# Shaping a nanobody against a Listeria DUF5776 protein

The target was a DUF5776 domain-containing protein from Listeria monocytogenes, or possibly just one domain of it.

Target sequence: TLLAKLKAGKPHTPASKNTYYTENPGKIKTLVQCDLYNSVDFTASHKTGGTYPSGTIFTIAGMAKTKGGTPRLKTKSGYFLTANKKFVKKI

Starting nanobody: QVQLVESGGGLVQAGGSLRLSCAASGSISHIDSMGWYRQAPGKQRELVAAIDEDGPKGYADSVKGRFTLSRDNAKNTVYLQMNSLKPEDTAVYYCNVDSYGNYWGQGTQVTVSS

Predicted complex (target, then binder):
């Protein structure tokens, strides 16, 4: 019920289409400075694909997900980029 | 439903600092991202800073280096530390949360005098 949902948190929640691109957007433009990662897990040790200013255009080769279900964009170079619509915009 | 309460706005002299907070409450099952937008009179609402559930933070170019977004791990609360404030930062600041829906706070006024 509602109370159980509030108390339990969520063991599994599909990624929200409001927040993330869930299908390949084709091309995106960054809205803020973004980093590229060599893994879907965006830890500091995986931040190896460079840092790019706002307004950078990437061509997206495909979609990926974290173990928790968070969508990621796979760029043509093979690095991963955030799929969050606050940070990137389909063009 | 989700309720967002902003606080920490006010009048401050140029060069000063303010700390905004946004607490999310209500029927919260999952939060994908939280952040701050601002709107000055006659202008469109713009992203100031946001944090994603899996860690990345983003800042508008105009505030990068001056504003710091942080999240309270024990609460559904984000903070925006605003340093080196300029008159151009004057705006109503709105908290935004993405969950099953997109939610906005009522806004808090920040006024930076020259």
């Amino acid at each position: 019920t509602l109370l159980a949902k509030l108390k339990a948190g969520k063991p599994h929640t599909p990624a929200s289409k409001n927040t993330y691109y869930t299908e390949n957007p084709g091309k995106i433009k960054t809205l803020v400075q973004c980093d590229l990662y060599n893994s879907v897990d965006f830890t500091a040790s995986h931040k190896t694909g460079g840092t790019y200013p706002s307004g950078t255009i990437f061509t997206i080769a495909g979609m990926a997900k974290t173990k928790g279900g968070t969508p990621r964009l796979k760029t043509k170079s093979g690095y991963f980029l955030t799929a969050n619509k606050k940070f990137v915009k389909k063009i | 439903q989700v309720q967002l309460v902003e606080s920490g706005g006010g009048l401050v002299q140029a060069g000063g600092s303010l700390r905004l907070s946004c607490a999310a409450s209500g029927s919260i099952s999952h939060i994908d991202s939280m952040g701050w937008y601002r709107q000055a009179p006659g202008k469109q609402r713009e992203l100031v800073a946001a944090i994603d559930e899996d860690g990345p933070k983003g800042y508008a170019d105009s505030v990068k280096g001056r504003f710091t977004l942080s999240r309270d791990n024990a609460k559904n609360t984000v903070y925006l530390q605003m340093n080196s404030l300029k008159p151009e930062d004057t705006a109503v600041y709105y908290c935004n949360v993405d969950s099953y829906g997109n939610y906005w706070g009522q806004g808090t006024q920040v006024t930076v005098s020259s």

The site lay mostly on loops. It included target T19 and Y20, the stretch bearing N84, K86 and F87, and the strand residues T70 and R72. Numbering here is sequential along each chain and follows no antibody scheme.

Every structure and outcome was predicted by computer, and nothing was measured in an assay. At each step, a script made one or two swaps in the parent sequence, meaning the best binder so far.

## 1. G26M and Y59F

Binder G26, in CDR1, had no stable contact, and Y59, in CDR2, only grazed target V32. With G26M and Y59F, the design was predicted to bind worse and was set aside. M26 rested against target L6 and F59 brushed V32 and Q33, but binder E53 lost its hydrogen bond to target T70. Either swap could have been responsible.

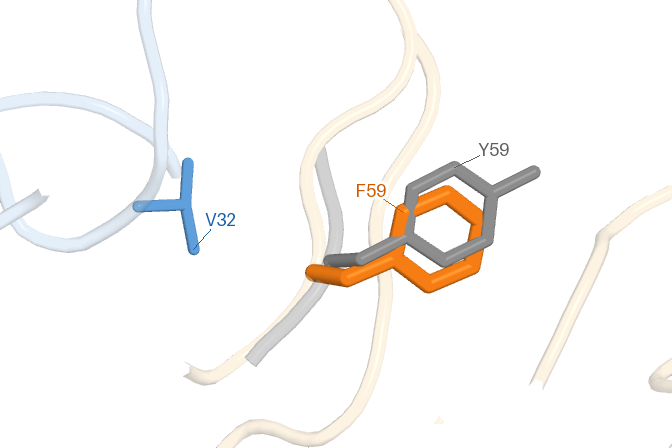
Y59F beside target V32, with the old side chain gray, the new one orange and the target's residues blue. Dashes in these pictures mark polar contacts in a single prediction; the discussion ignores those that don't recur across predictions.

## 2. D52H and G101A

D52H replaced a CDR2 aspartate that hydrogen-bonded to target Y20 and N84, while G101A altered a CDR3 glycine lightly touching target N18. The pair underperformed badly in silico, and no reliable pose emerged. The larger histidine may not have fitted where aspartate made its bonds, though it was never tested alone.

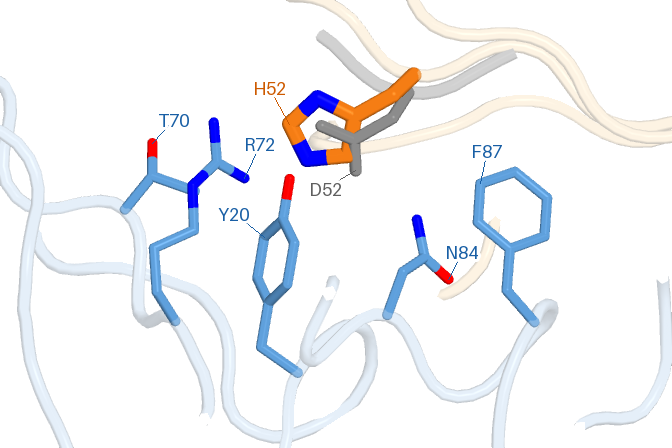
D52H laid onto the earlier pose, among target Y20, T70, R72, N84 and F87.

## 3. D98S

In CDR3, D98 lay against target T19 and formed a salt bridge with target K86. D98S was computed to be favorable and entered the parent sequence. Serine kept the T19 contact as the pose shifted, with new hydrogen bonds from binder S33 to target N84 and from the binder's G101 backbone to target N18. The smaller, neutral side chain probably allowed a fit worth more than the salt bridge.

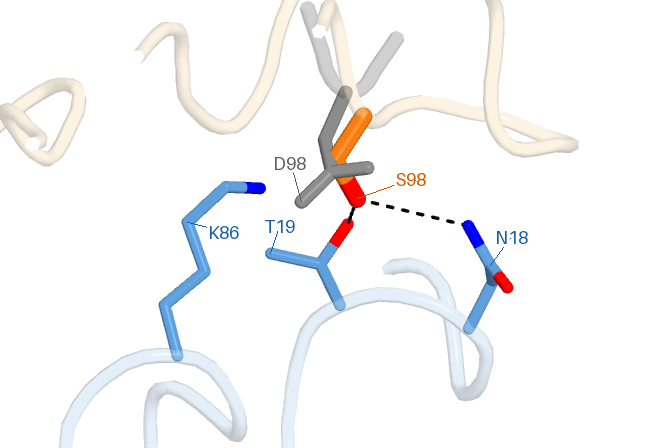
D98S with target N18, T19 and K86.

## 4. S27K and S33R

Next came S27K and S33R in CDR1, where S27 had no regular partner and S33 bonded to target N84. The variant was far inferior by the score and could not be placed with confidence. Arginine at 33 was the likelier cause, since it would bring bulk and positive charge close to target K86.

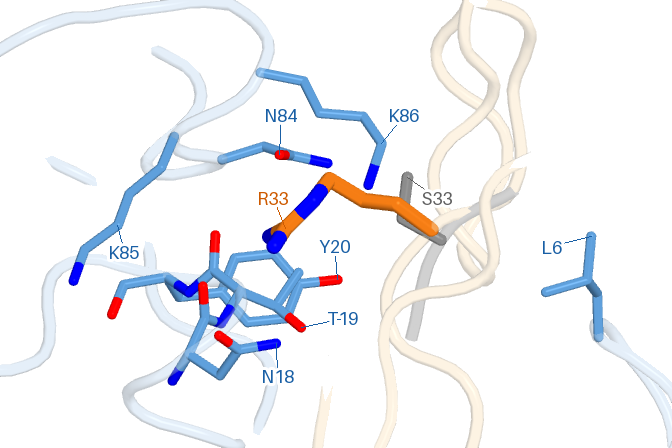
S33R laid onto the earlier pose, near target Y20, N84 and K86.

## 5. S33H

S33H changed that same partner of target N84, this time alone. It was expected to hurt severely, and again no dependable pose appeared. Histidine is mostly uncharged, so the two steps together suggested a space with room only for a small side chain.

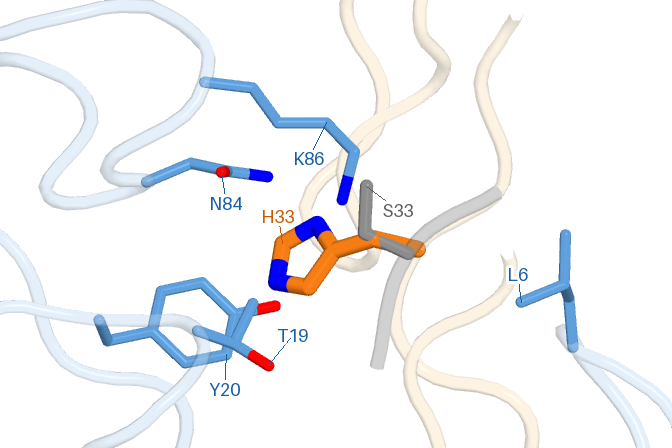
S33H laid onto the earlier pose, near target T19, Y20, N84 and K86.

## 6. S98G

S98G removed the CDR3 side chain resting on target T19. Predicted binding became far worse. Glycine only skimmed target T19 and K86, and the bond from binder G101 to target N18 disappeared. Smaller was therefore not always preferable: serine seemed to supply contact and backbone restraint that glycine lacked, without aspartate's size or charge.

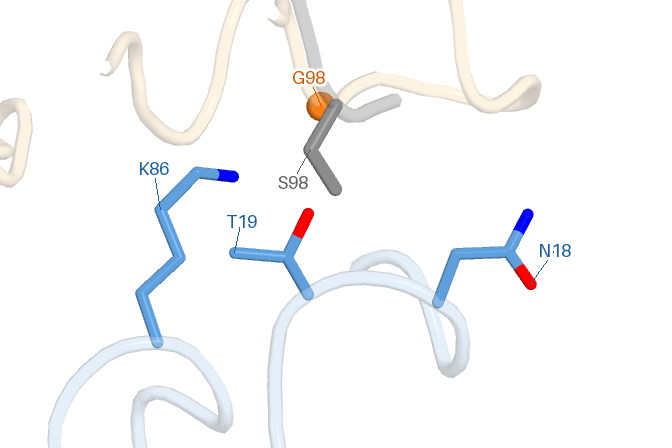
S98G with target N18, T19 and K86.

## 7. D32N

D32N neutralized a CDR1 residue that nestled against target T19 and Y20 and hydrogen-bonded to both. The result was about level by the score, so the parent sequence stayed. Yet the pose moved, with N32 bonding to target G49, Y52 and S77 and leaning on Y79. Because this was a different patch, the tie was weak evidence that asparagine could do aspartate's original job.

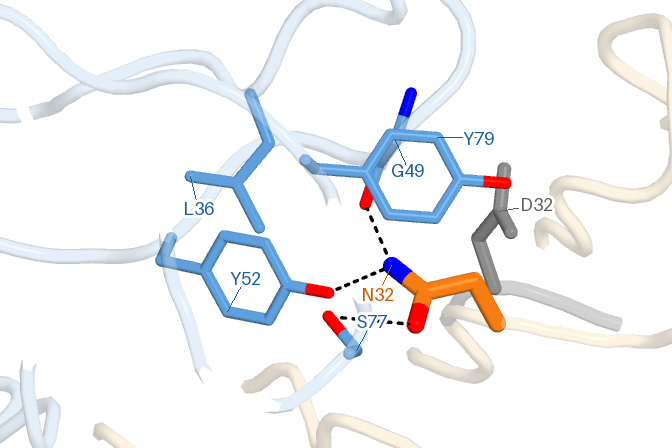
D32N near target G49, Y52, S77 and Y79, with the old binder laid onto the new pose.

## 8. A50I and D54S

In CDR2, A50 sat against target K86 and F87, and D54 hydrogen-bonded to target T70 and, through its backbone, R72. Together, A50I and D54S were computed to be highly unfavorable. I50 kept its neighbors and S54 bonded to R72, but the binder shifted. Despite some new contacts, its S33, Y37 and S98 lost their holds on target N84, K86 and T19, respectively. Added bulk, the missing carboxylate or both may have unseated it.

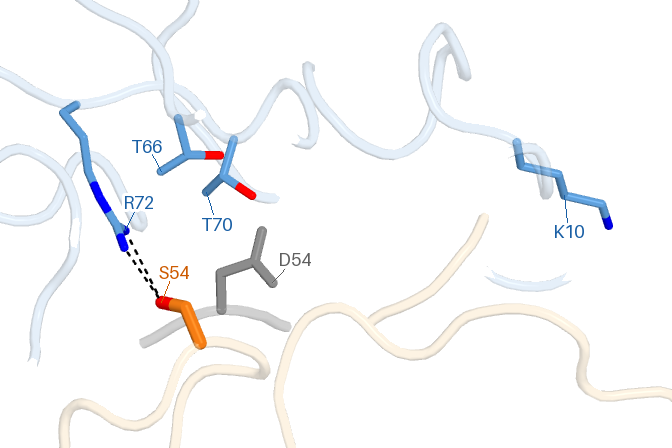
D54S with target K10, T66, T70 and R72.

## 9. G58T

G58T added a side chain where CDR2 just reached target V32 and F87. It underperformed in silico by a wide margin. Threonine made fuller contact with both residues, but the pose moved, suggesting that its branched side chain acted as a wedge.

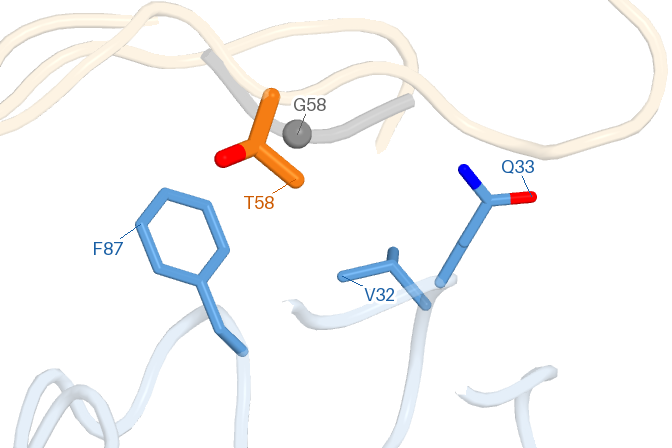
G58T with target V32, Q33 and F87.

## 10. I28N and G101Y

I28N changed a CDR1 residue without a lasting contact, and G101Y replaced the glycine whose backbone bonded to target N18. Predicted binding hardly moved, and neither swap was kept. N28 remained free, Y101 merely brushed N18, and binder D32 lost its backbone bond to target Y20. The contacts did not explain why these losses cost so little.

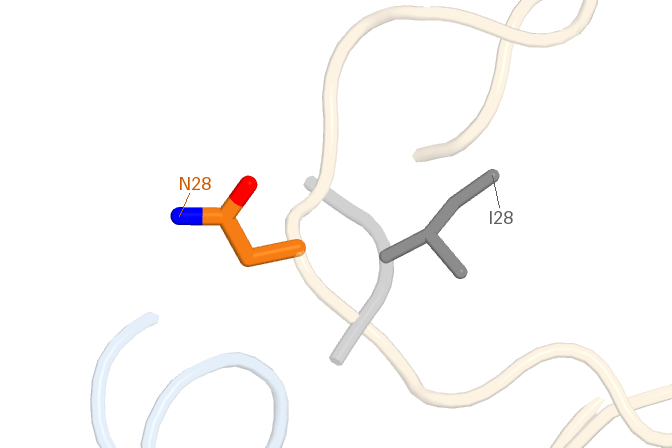
I28N, with the old binder laid onto the new pose and no target residue close enough to draw.

## 11. I28R

I28R put a positive charge at the same unengaged binder position. The swap was computed to be roughly neutral and was not retained. Arginine found no steady partner either, as one might expect outside the working interface.

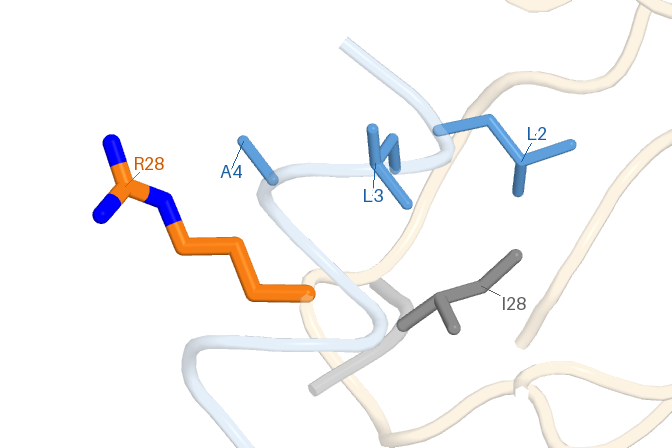
I28R with target L2, L3 and A4.

## 12. E53Q and S99G

E53Q altered a CDR2 residue bonded to target T70, and S99G a CDR3 residue whose backbone bonded to target S16. This design outperformed the parent sequence in silico and replaced it. Q53 let go of T70, while G99 kept the S16 bond and, along with binder Y100, made backbone bonds to target N18. Binder H30 and D54 gained packing, though D32 and S98 each gave up a contact. Glycine's flexibility may have helped CDR3 settle around N18, but the swaps were not separated.

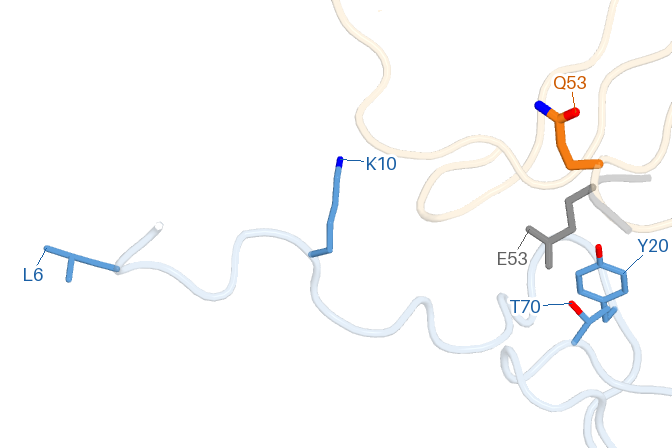
E53Q with target L6, K10, Y20 and T70.

## 13. I51L and Q53M

I51L and Q53M changed two CDR2 residues with no consistent hold on the target. The pair was predicted to bind better, and both were carried forward. L51 just grazed target F87, M53 found no partner, and binder H30 lost its contact with target T13. These contacts offered no clear reason for the gain.

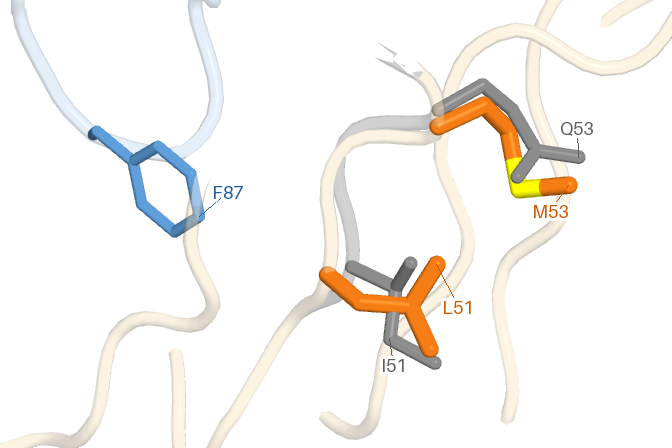
Q53M and I51L with target F87.

## 14. G35N and G99L

G35N and G99L replaced two binder glycines, the first lightly touching target K86 from CDR1 and the second bonding through its backbone to target N18. They were expected to hurt greatly. Neither new residue held the target, and in the shifted pose binder S33 lost target N84 and K86, while A50 also lost K86. One or both positions probably lacked room for so large a side chain.

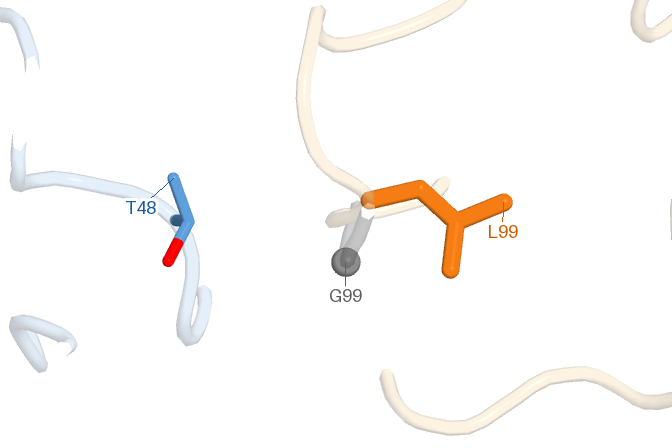
G99L near target T48, with the old binder laid onto the new pose.

## 15. S29G and G99K

S29G changed an unengaged CDR1 serine, while G99K revisited the glycine bonded to target N18. The result was inferior by the score. G29 stayed free, the K99 backbone bonded to target S16 instead, and binder N102 also lost N18. Binder P56 took over from L47 against target F87. Although again paired, the swap at 99 fitted the idea that glycine best suited this part of CDR3.

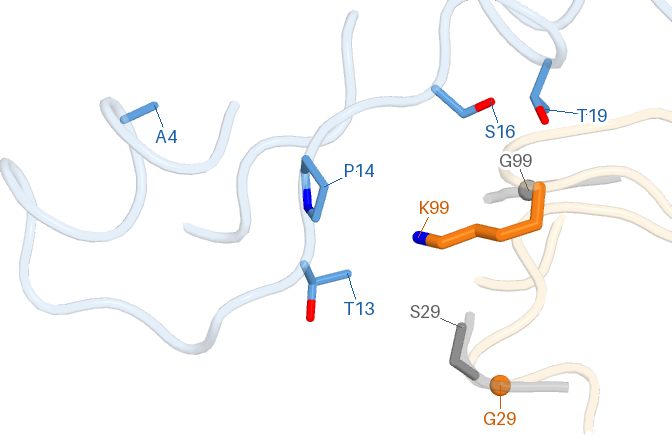
G99K and S29G with target A4, T13, P14, S16 and T19.

## 16. S29R

Binder S29, still without a stable partner, received the swap S29R. Computed binding was essentially unchanged, and the parent sequence stood. The arginine came near the like charge of target K10, a repulsion that water may have softened.

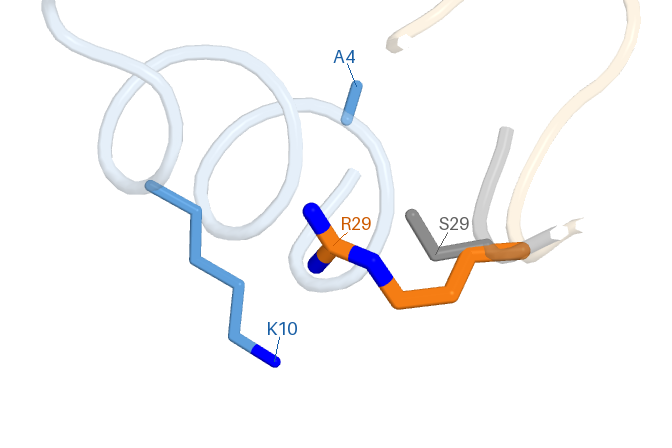
S29R with target A4 and K10.

## 17. Y59N and G101S

Y59N removed the ring that grazed target V32, and G101S changed a backbone partner of target N18. The variant was predicted to bind far worse and gave no trustworthy pose. Since even tyrosine had been tolerated at 101 in step 10, suspicion fell more on Y59N, perhaps because the ring supported the binder's own structure.

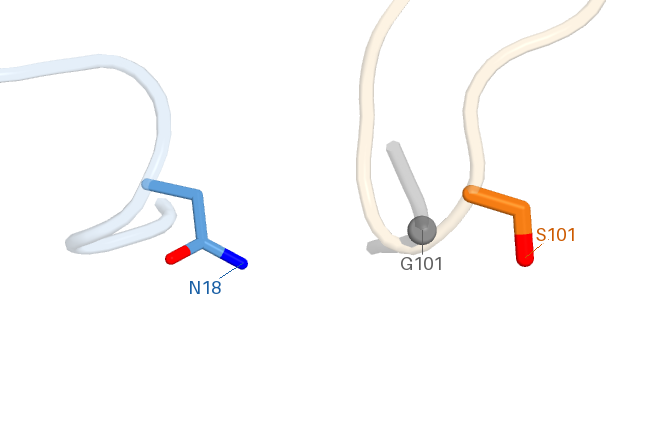
G101S with target N18.

## 18. D54N and Y59R

D54N neutralized the aspartate that held target T70 and formed a salt bridge with target R72, while Y59R replaced the tyrosine beside target V32. The combination was computed to be strongly unfavorable and was dropped. With no reliable pose to inspect, the lost charge pair and the lost ring both remained plausible causes.

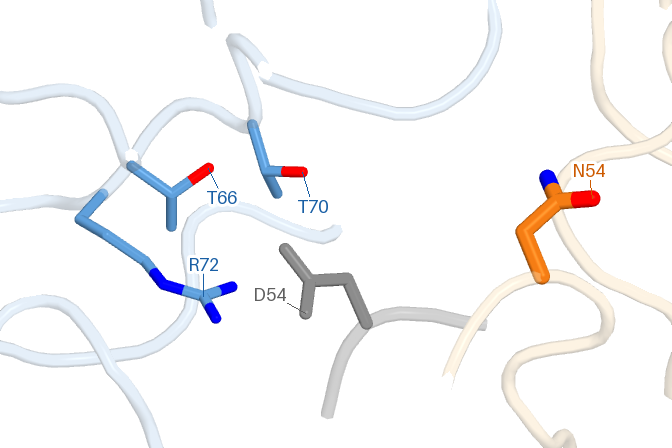
D54N laid onto the earlier pose, near target T66, T70 and R72.

## The final design and what the target favored

The best design came from step 13. It carried I51L, E53M, D98S and S99G, had a confidently modelled interface, and was predicted to bind far better than the start.

Final sequence: QVQLVESGGGLVQAGGSLRLSCAASGSISHIDSMGWYRQAPGKQRELVAALDMDGPKGYADSVKGRFTLSRDNAKNTVYLQMNSLKPEDTAVYYCNVSGYGNYWGQGTQVTVSS

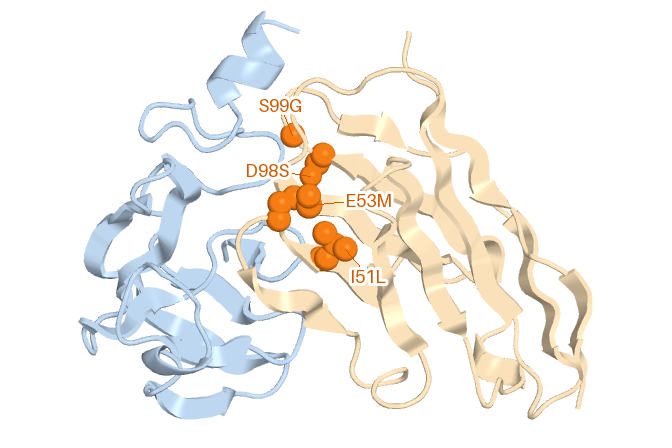
The final complex, with the target pale blue, the binder pale orange and side chains that differ from the start as orange spheres.

The predictions favored compact polar side chains at the heart of the interface. Binder D32 and D52 engaged target T19, Y20 and N84, a small S33 bonded to N84, and an acidic D54 met T70 and R72. In CDR3, they favored serine at 98 over aspartate or glycine, and in the final model it joined binder N96 in bonding to target K86. Glycine appeared to suit 99, with the backbone from 99 to 101 bonding to target N18.

Around this center, binder Y37, L47 and A50 covered target K86 and F87, and Y100 lay against target K7. Framework D61 and K64 bonded to target S54 and Q33. The predictions also leaned toward keeping Y59 and the L51 and M53 pair, though that evidence came only from double swaps.

What they disfavored was bulk at binder 33 and 58, and possibly at 35, 50, 52 and 99, as well as designs that gave up D54. Arginine at 28 or 29 brought no predicted gain. Overall, they favored small side chains that let the binder's loops lie close and keep their hydrogen bonds.